Q: The target is a DUF4158 domain-containing protein from Streptomyces.

Target sequence: MRQEWEPEDLIEVWTLLEDDMKRLRNKSGANRLGFALLLKFFEVEARFPESAGEIPEPVVSYVAQQVKVPAEEWASYDWAGRAITRHRSETRAAYKFRESSRSCPCACWCPAPRCLPRVPLPEVR

Starting minibinder: SNLRLALRMFRMAIRIFKMAGGYDRDIAQLKREMKEYLKGDASARDVRRFFERKYRKDKRRYGKSDPKLVRNLKLALERAVKLLQ

Modelled complex:
């Protein structure tokens, strides 16, 4: 995962849009922030982060601001709990559905992995 | 730099129109405007003002016909403004 992010790059890559925000409406605190980070990380990397430390603090702060959760709650996200298992499943489902709708064929314009040549999402974790 | 700011904001706007679909004319215009900004010495304030004016125009044009598009454009602008203060 890229570790240095200028503010301009955060805007392009880590902005949550309406569909992302809708998926957060029943989540709060560490679960809201943690799910938002997993969701956007998966959009960018086409995989889940292996630990909290893989996501740089500027990215955590920017996402936290958008979801209105203190960035400090990231440290409280439970990497061994049932919630993260559910969040991973929800994320995979979200991107599987998004691929079947009117998706953008703009791989050369978009930094997200889904803008590359179309490949089914892996059936893992 | 101001050029990186302009590039990122244009790319985000183009992405939002592409996700909505059916906006090839708007995308072409955004690409042309982006090229003009990349040639110039526009400030962060100039880029912000351009997108604020553009949002008002897009809201008038598409607010009824594609409210999701307009909400996404608003979200992107609000986040950019707050981050760049």
């Amino acid at each position: 995962m890229r570790q240095e992010w200028e503010p301009e790059d955060l805007i392009e890559v880590w902005t949550l849009l309406e569909d992302d925000m809708k998926r957060l409406r029943n989540k709060s605190g560490a679960n809201r922030l943690g799910f938002a980070l997993l969701l956007k990380f998966f959009e960018v990397e086409a995989r889940f982060p292996e630990s909290a430390g893989e996501i740089p603090e500027p990215v955590v702060s920017y996402v936290a601001q958008q979801v209105k959760v203190p960035a400090e709650e990231w440290a409280s996200y439970d990497w061994a709990g049932r919630a993260i298992t559910r969040h991973r499943s929800e994320t995979r489902a979200a991107y599987k559905f998004r691929e079947s709708s009117r998706s953008c064929p703009c791989a050369c314009w978009c930094p997200a992995p889904r803008c590359l040549p179309r490949v089914p999402l892996p059936e893992v974790r | 730099s101001n050029l990186r700011l302009a590039l990122r904001m244009f790319r985000m706007a183009i992405r939002i129109f592409k996700m909505a679909g059916g906006y090839d004319r708007d995308i072409a215009q955004l690409k042309r405007e982006m090229k003009e900004y990349l040639k110039g010495d526009a400030s962060a304030r100039d880029v912000r003002r351009f997108f604020e004016r553009k949002y008002r125009k897009d809201k008038r044009r598409y607010g009824k016909s594609d409210p999701k598009l307009v909400r996404n454009l608003k979200l992107a602008l609000e986040r950019a403004v707050k981050l760049l203060q």

All structures and binding outcomes here are computed predictions, not experimental measurements.

The first variant makes the binder replacements Arg8His and Met19Glu. In helix 1, Arg8 forms salt bridges with target Asp9 and Glu12, and Met19 rests on target Leu17. What happens?

A: Predicted binding is weaker, with no reliable pose. A charge beside the target's hydrophobic Leu17 may be costly, but either replacement could be responsible. The starting design remains the parent, the best design so far, on which each variant is built.

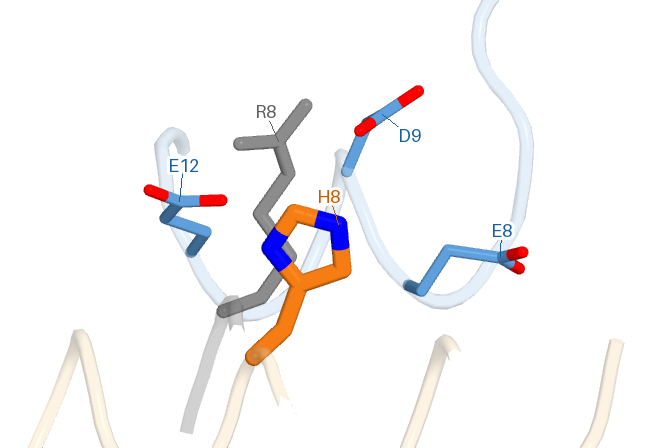
Arg8His near target Glu8, Asp9 and Glu12, with the old side chain gray, the new one orange and target residues blue. Dashes in these pictures mark polar contacts in a single prediction; a bond that most other predictions lack is treated as absent in the text.

Q: What about Lys18Val with Arg71His? Lys18 touches target Cys106, and Arg71, in helix 4, pairs with target Glu18.

A: This variant ranks lower, and its placement is uncertain. Histidine is shorter than arginine and mostly neutral, so it probably gives up the salt bridge.

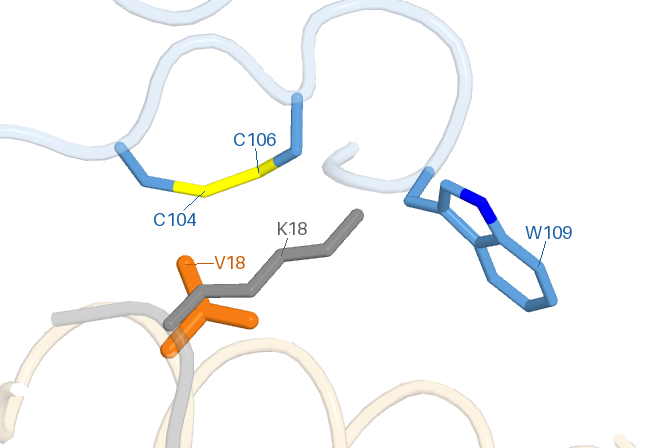
Lys18Val, overlaid on the parent's pose, near target Cys104, Cys106 and Trp109.

Q: And Ile14Leu with Leu84Phe? Ile14 has no steady target contact, while Leu84, in the binder's tail, touches target Ile11.

A: The pair is predicted to be harmless, ranking about level with the parent, which is kept. Leu14 still has no steady partner, and Phe84 lies against target Glu8. The binder shifts, trading some salt bridges for others, perhaps with little net effect.

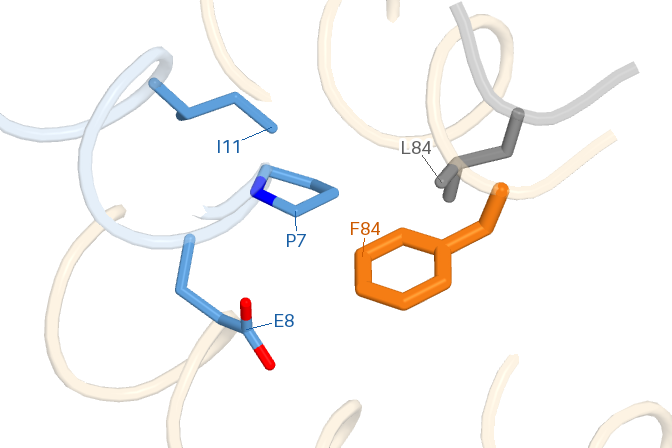
Leu84Phe beside target Pro7, Glu8 and Ile11.

Q: How do Ser1Thr and Arg79Leu fare? Ser1 grazes target Glu8, and Arg79, in helix 4, lies on target Tyr62 and hydrogen-bonds to target Gln66.

A: They come out behind in the prediction, without a dependable pose. Leucine's side chain cannot hydrogen-bond, which may matter on this partly polar patch.

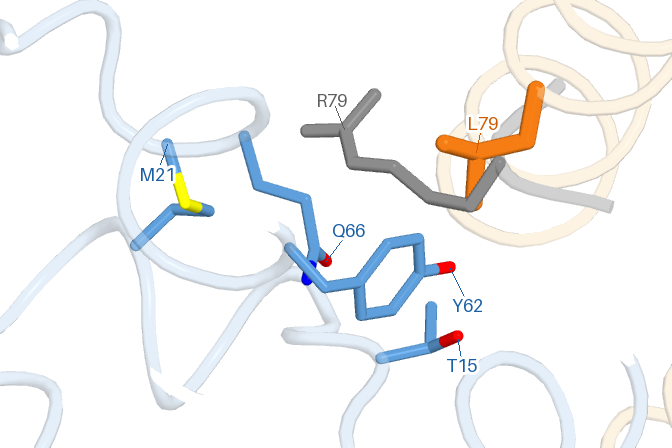
Arg79Leu among target Thr15, Met21, Tyr62 and Gln66.

Q: In helix 1, Leu5 contacts target Glu8 and Met19 contacts target Leu17. What do Leu5Val and Met19Tyr do?

A: Together they are predicted to impair binding. The new contacts are unclear, but valine has less reach than leucine, and a rigid tyrosine ring may fit less easily than flexible methionine.

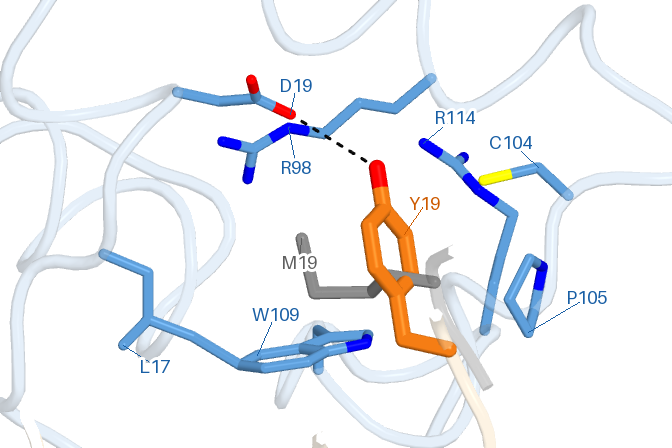
Met19Tyr with nearby target residues, including Leu17, Asp19 and Arg98.

Q: Suppose Met19Glu, at that same contact with target Leu17, comes with Lys31Met, in helix 2, where the lysine has no steady target partner?

A: The variant ranks lower, and no clear pose emerges. Since binder position 31 lies outside the interface, the likelier cause is a carboxylate replacing a hydrophobic contact.

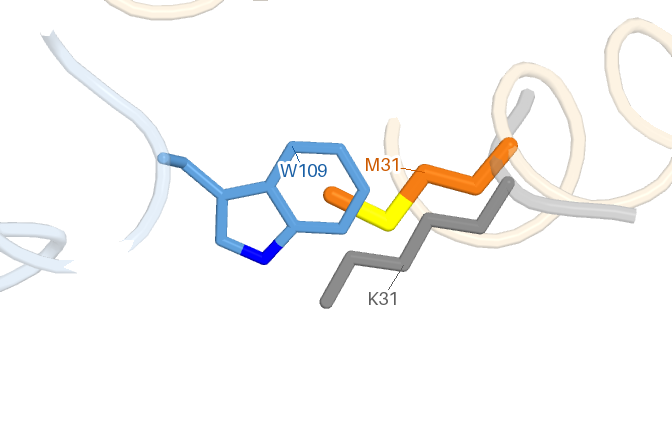
Lys31Met, superimposed on the parent's pose, with target Trp109.

Q: What of Arg4Tyr with Leu5Asn? Arg4 pairs with target Asp9 but sits near the like charge of target Arg2, and Leu5 leans on target Glu8.

A: Predicted binding is weaker. The pose is unresolved, though losing a salt bridge and a nonpolar contact could outweigh any relief from charge repulsion.

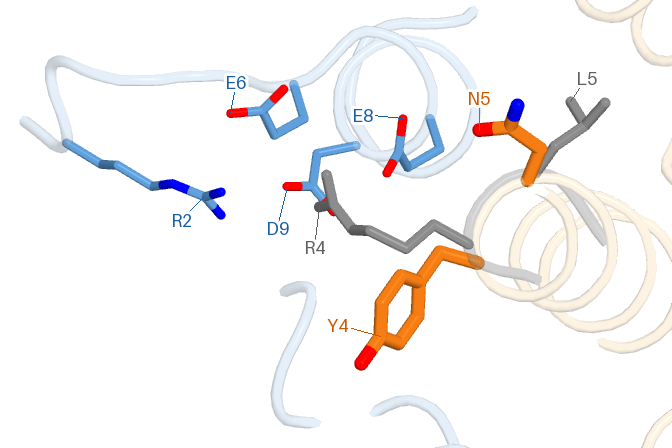
Arg4Tyr and Leu5Asn near target Arg2, Glu6, Glu8 and Asp9.

Q: Next come Leu7Arg and Arg8Ala, both in helix 1. Leu7 has no steady target contact, while Arg8 lies against target Glu8 and bridges to target Asp9 and Glu12. What is the result?

A: Predicted binding is much stronger, and this variant becomes the parent. Arg7 makes no steady contact, Ala8 sits against target Glu8, and the binder shifts. A small side chain may let helix 1 settle better, even at the price of salt bridges. Arg7 also preserves the binder's net charge near an acidic surface, so neither replacement can take sole credit.

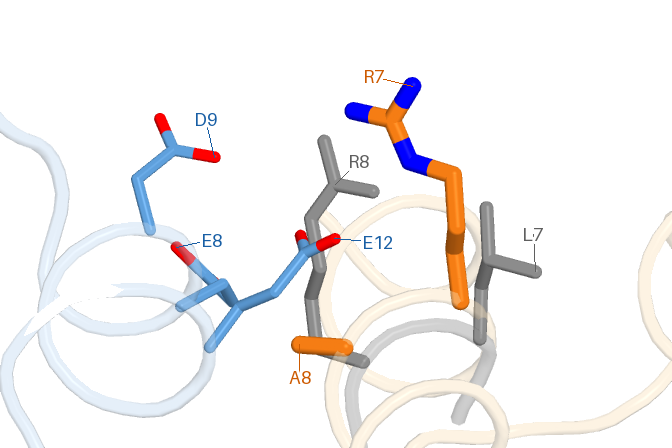
Arg8Ala and Leu7Arg with target Glu8, Asp9 and Glu12.

Q: On this parent, what follows from Ile16Glu and Leu83Arg? Ile16 touches target Leu17, and Leu83, at the end of helix 4, nestles among target Pro7, Leu10, Ile11 and Tyr62.

A: The variant ranks far lower and cannot be placed with confidence. Both replacements put charges against hydrophobic surfaces, where shedding their surrounding water is probably expensive.

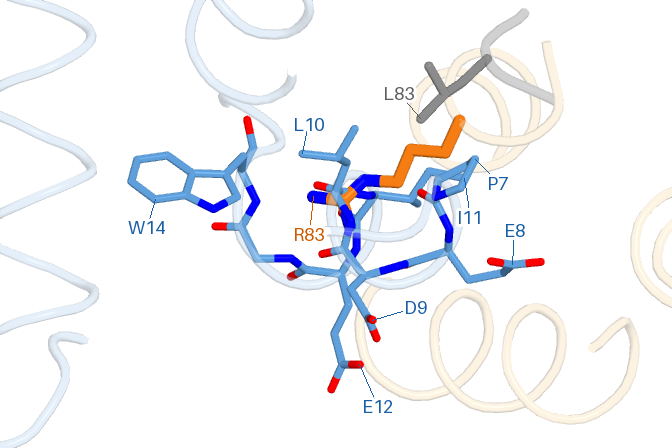
Leu83Arg, overlaid on the parent's pose, beside the target stretch from Pro7 to Trp14.

Q: How about Arg7Tyr with Met19Trp? Arg7 lacks a steady partner, and Met19 still meets target Leu17.

A: They are predicted to be very harmful. Tyr7 finds no steady contact, while Trp19 stays on target Leu17, and binder Arg15 gains a hydrogen bond to the backbone of target Glu12. The pose shifts, possibly to accommodate the bulky ring, and a positive charge is gone, but the contacts alone do not explain the drop.

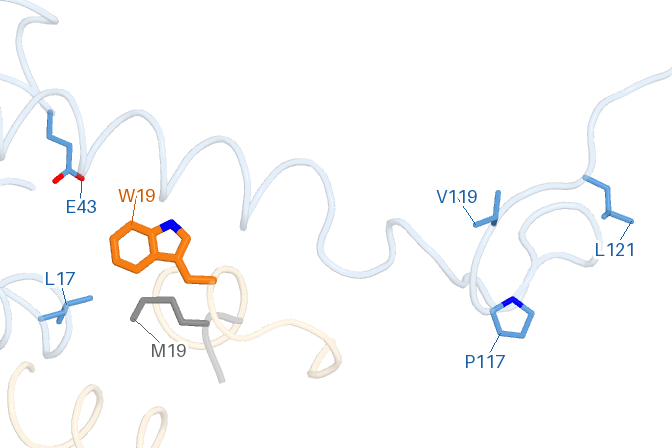
Met19Trp near target Leu17, Glu43, Pro117, Val119 and Leu121.

Q: And if Met19Trp comes instead with Arg11Asn, where the arginine in helix 1 forms a salt bridge with target Glu12?

A: That combination comes out behind in the prediction. Asn11 hydrogen-bonds to target Glu12, and Trp19 touches target Leu17, Arg98 and Arg102. A neutral hydrogen bond may be a poor substitute for the charge pair, and tryptophan's wider reach need not mean a better fit.

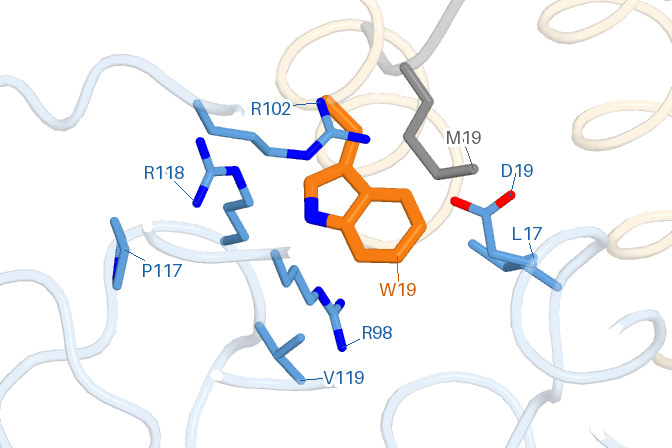
Met19Trp with surrounding target residues, including Leu17, Arg98 and Arg102.

Q: What happens with Met19Asn and Asn72Ser? Both old residues touch target Leu17, and Asn72, in helix 4, also hydrogen-bonds to the backbone of target Glu18.

A: Predicted binding is much weaker. Asn19 only brushes target Leu17, Ser72 scarcely reaches target Glu18, and binder Leu75 loses its contact with target Leu17. The shorter side chains seem to uncover that leucine while sacrificing the hydrogen bond next to it.

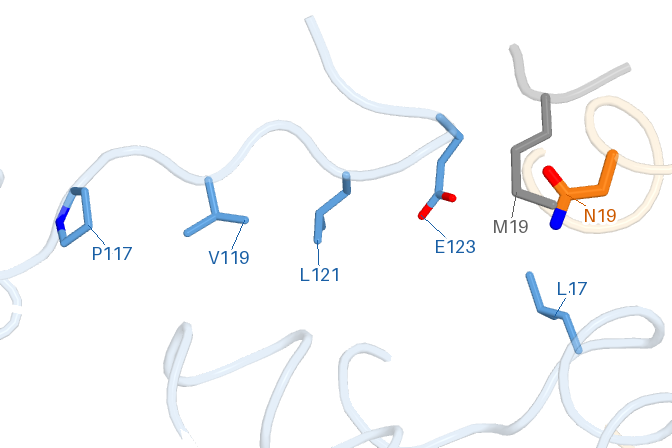
Met19Asn near target Leu17, Pro117, Val119 and Leu121.

Q: Consider Leu5Asn with Lys68His. Leu5 sits by target Glu8, and binder Lys68, in helix 4, pairs with target Asp19. How does this rank?

A: It ranks lower. Asn5 only skims target Pro7 and Glu8, while His68 hydrogen-bonds to target Glu18 in place of the salt bridge. The loss of either the charge pair or the nonpolar side chain could account for it.

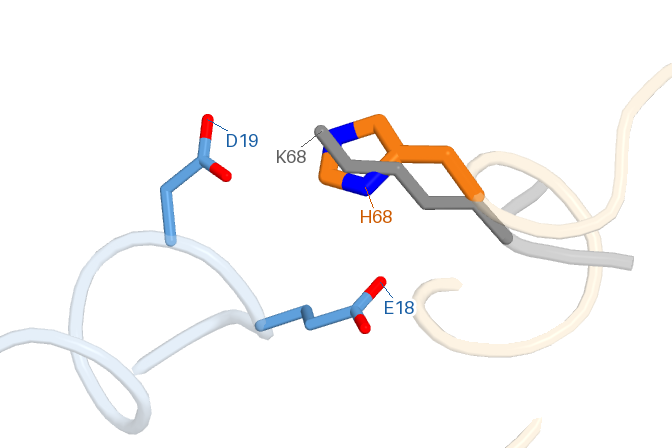
Lys68His beside target Glu18 and Asp19.

Q: What about Ser1Thr with Arg79Asn? In this parent, Ser1 grazes target Glu8, and Arg79 rests against target Thr15 and Gln66.

A: The pair is predicted to improve binding greatly, and both are carried forward. Thr1 hydrogen-bonds to target Glu8. Asn79 lies against target Tyr62 and Gln66 and makes a backbone hydrogen bond with target Gln65. Elsewhere, binder Arg15 bonds to the backbone of target Glu12.

A compact polar residue may help helix 4 fit against the glutamines. Ser1Thr also accompanied Arg79Leu, which ranks lower, so Asn79 is a plausible contributor, although the different parents prevent a clean comparison.

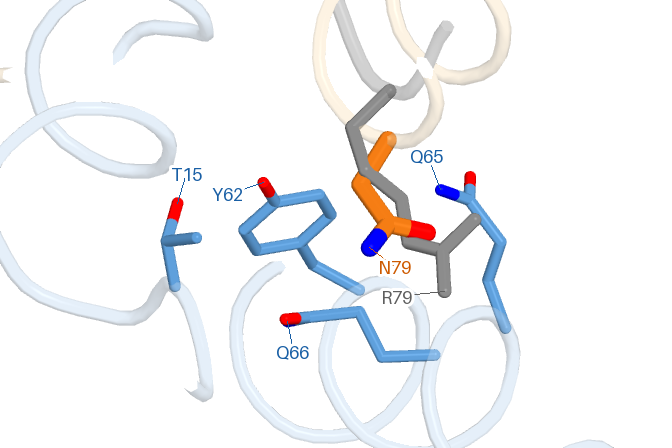
Arg79Asn among target Thr15, Tyr62, Gln65 and Gln66.

Q: How do Thr1Ser and Leu5Ile compare? Thr1 has that hydrogen bond to target Glu8, and Leu5 now lightly touches target Glu8 and Ile11.

A: They come out ahead in the prediction, giving a new parent. Ser1 has no steady contact, but Ile5 settles on target Pro7 and Ile11. Binder Ala8 gains contacts with target Ile11 and Glu12, while binder Leu84 leaves target Ile11. Isoleucine's branching probably suits this hydrophobic patch, and the threonine's hydrogen bond appears dispensable.

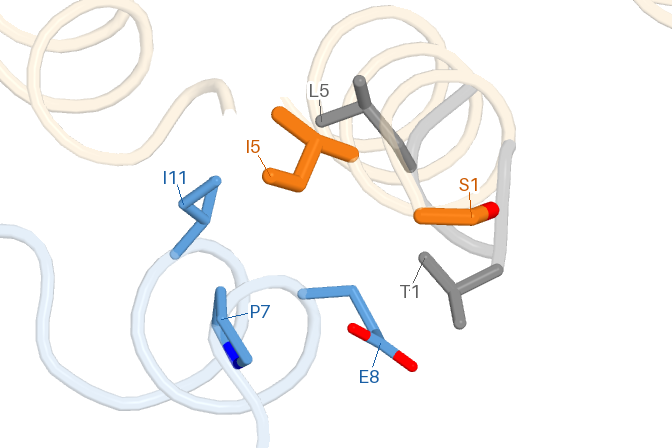
Leu5Ile and Thr1Ser with target Pro7, Glu8 and Ile11.

Q: And Ala8Leu with Arg11Lys? Ala8 sits among target Glu8, Ile11 and Glu12, and Arg11 pairs with target Glu12.

A: This variant ranks far lower, so the parent stays. Leu8 touches the same residues, but the pose shifts and Lys11 holds no steady contact. Binder Ile5, Met12 and Ile16 lose their contacts with target Ile11, Thr15 and Leu17, respectively. The larger leucine may wedge helix 1 away, though the lost salt bridge could also contribute.

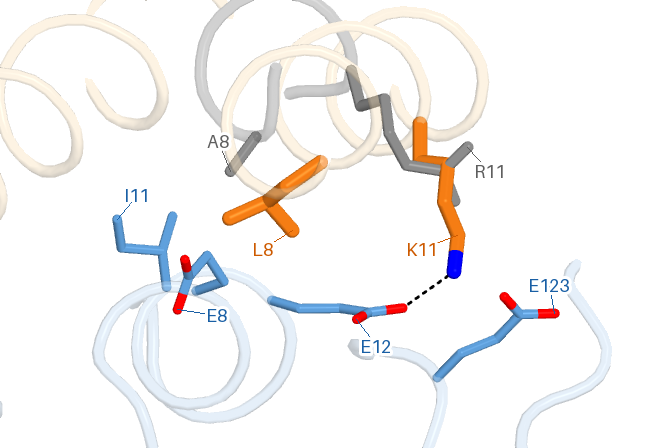
Ala8Leu and Arg11Lys near target Glu8, Ile11 and Glu12.

Q: Which design ranks highest overall?

A: The one carrying Leu5Ile, Leu7Arg, Arg8Ala and Arg79Asn. Its predicted binding is much stronger than the starting design's, and its interface is modelled with confidence.

Its sequence: SNLRIARAMFRMAIRIFKMAGGYDRDIAQLKREMKEYLKGDASARDVRRFFERKYRKDKRRYGKSDPKLVRNLKLALENAVKLLQ

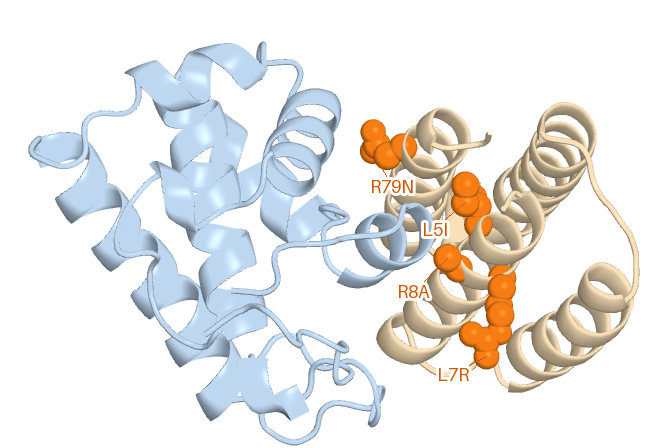
The whole final complex, with the target pale blue, the binder pale orange and side chains that differ from the start as orange spheres.

Q: What does this target want from a binder?

A: The predictions favor hydrophobic contacts from helices 1 and 4, bordered by polar ones. Binder Ile5, Met12, Ala80 and Leu83 gather around target Ile11, while binder Ile16, Met19 and Leu75 cover target Leu17. Binder Arg11, Lys68 and Arg71 supply positive partners for target Glu12, Asp19 and Glu18, respectively, and binder Arg15 and Asn72 hydrogen-bond to the target's backbone. The favored binder also has a small residue at position 8 and a compact polar one at 79.

Because the replacements come in pairs, preferences at single positions remain inferences. With that caution, the predictions argue against bulk at binder position 8, charge at 16, 19 or 83, aromatic rings or asparagine at 19, shorter side chains at 5 or 72, and giving up the salt bridges at 11, 68 and 71.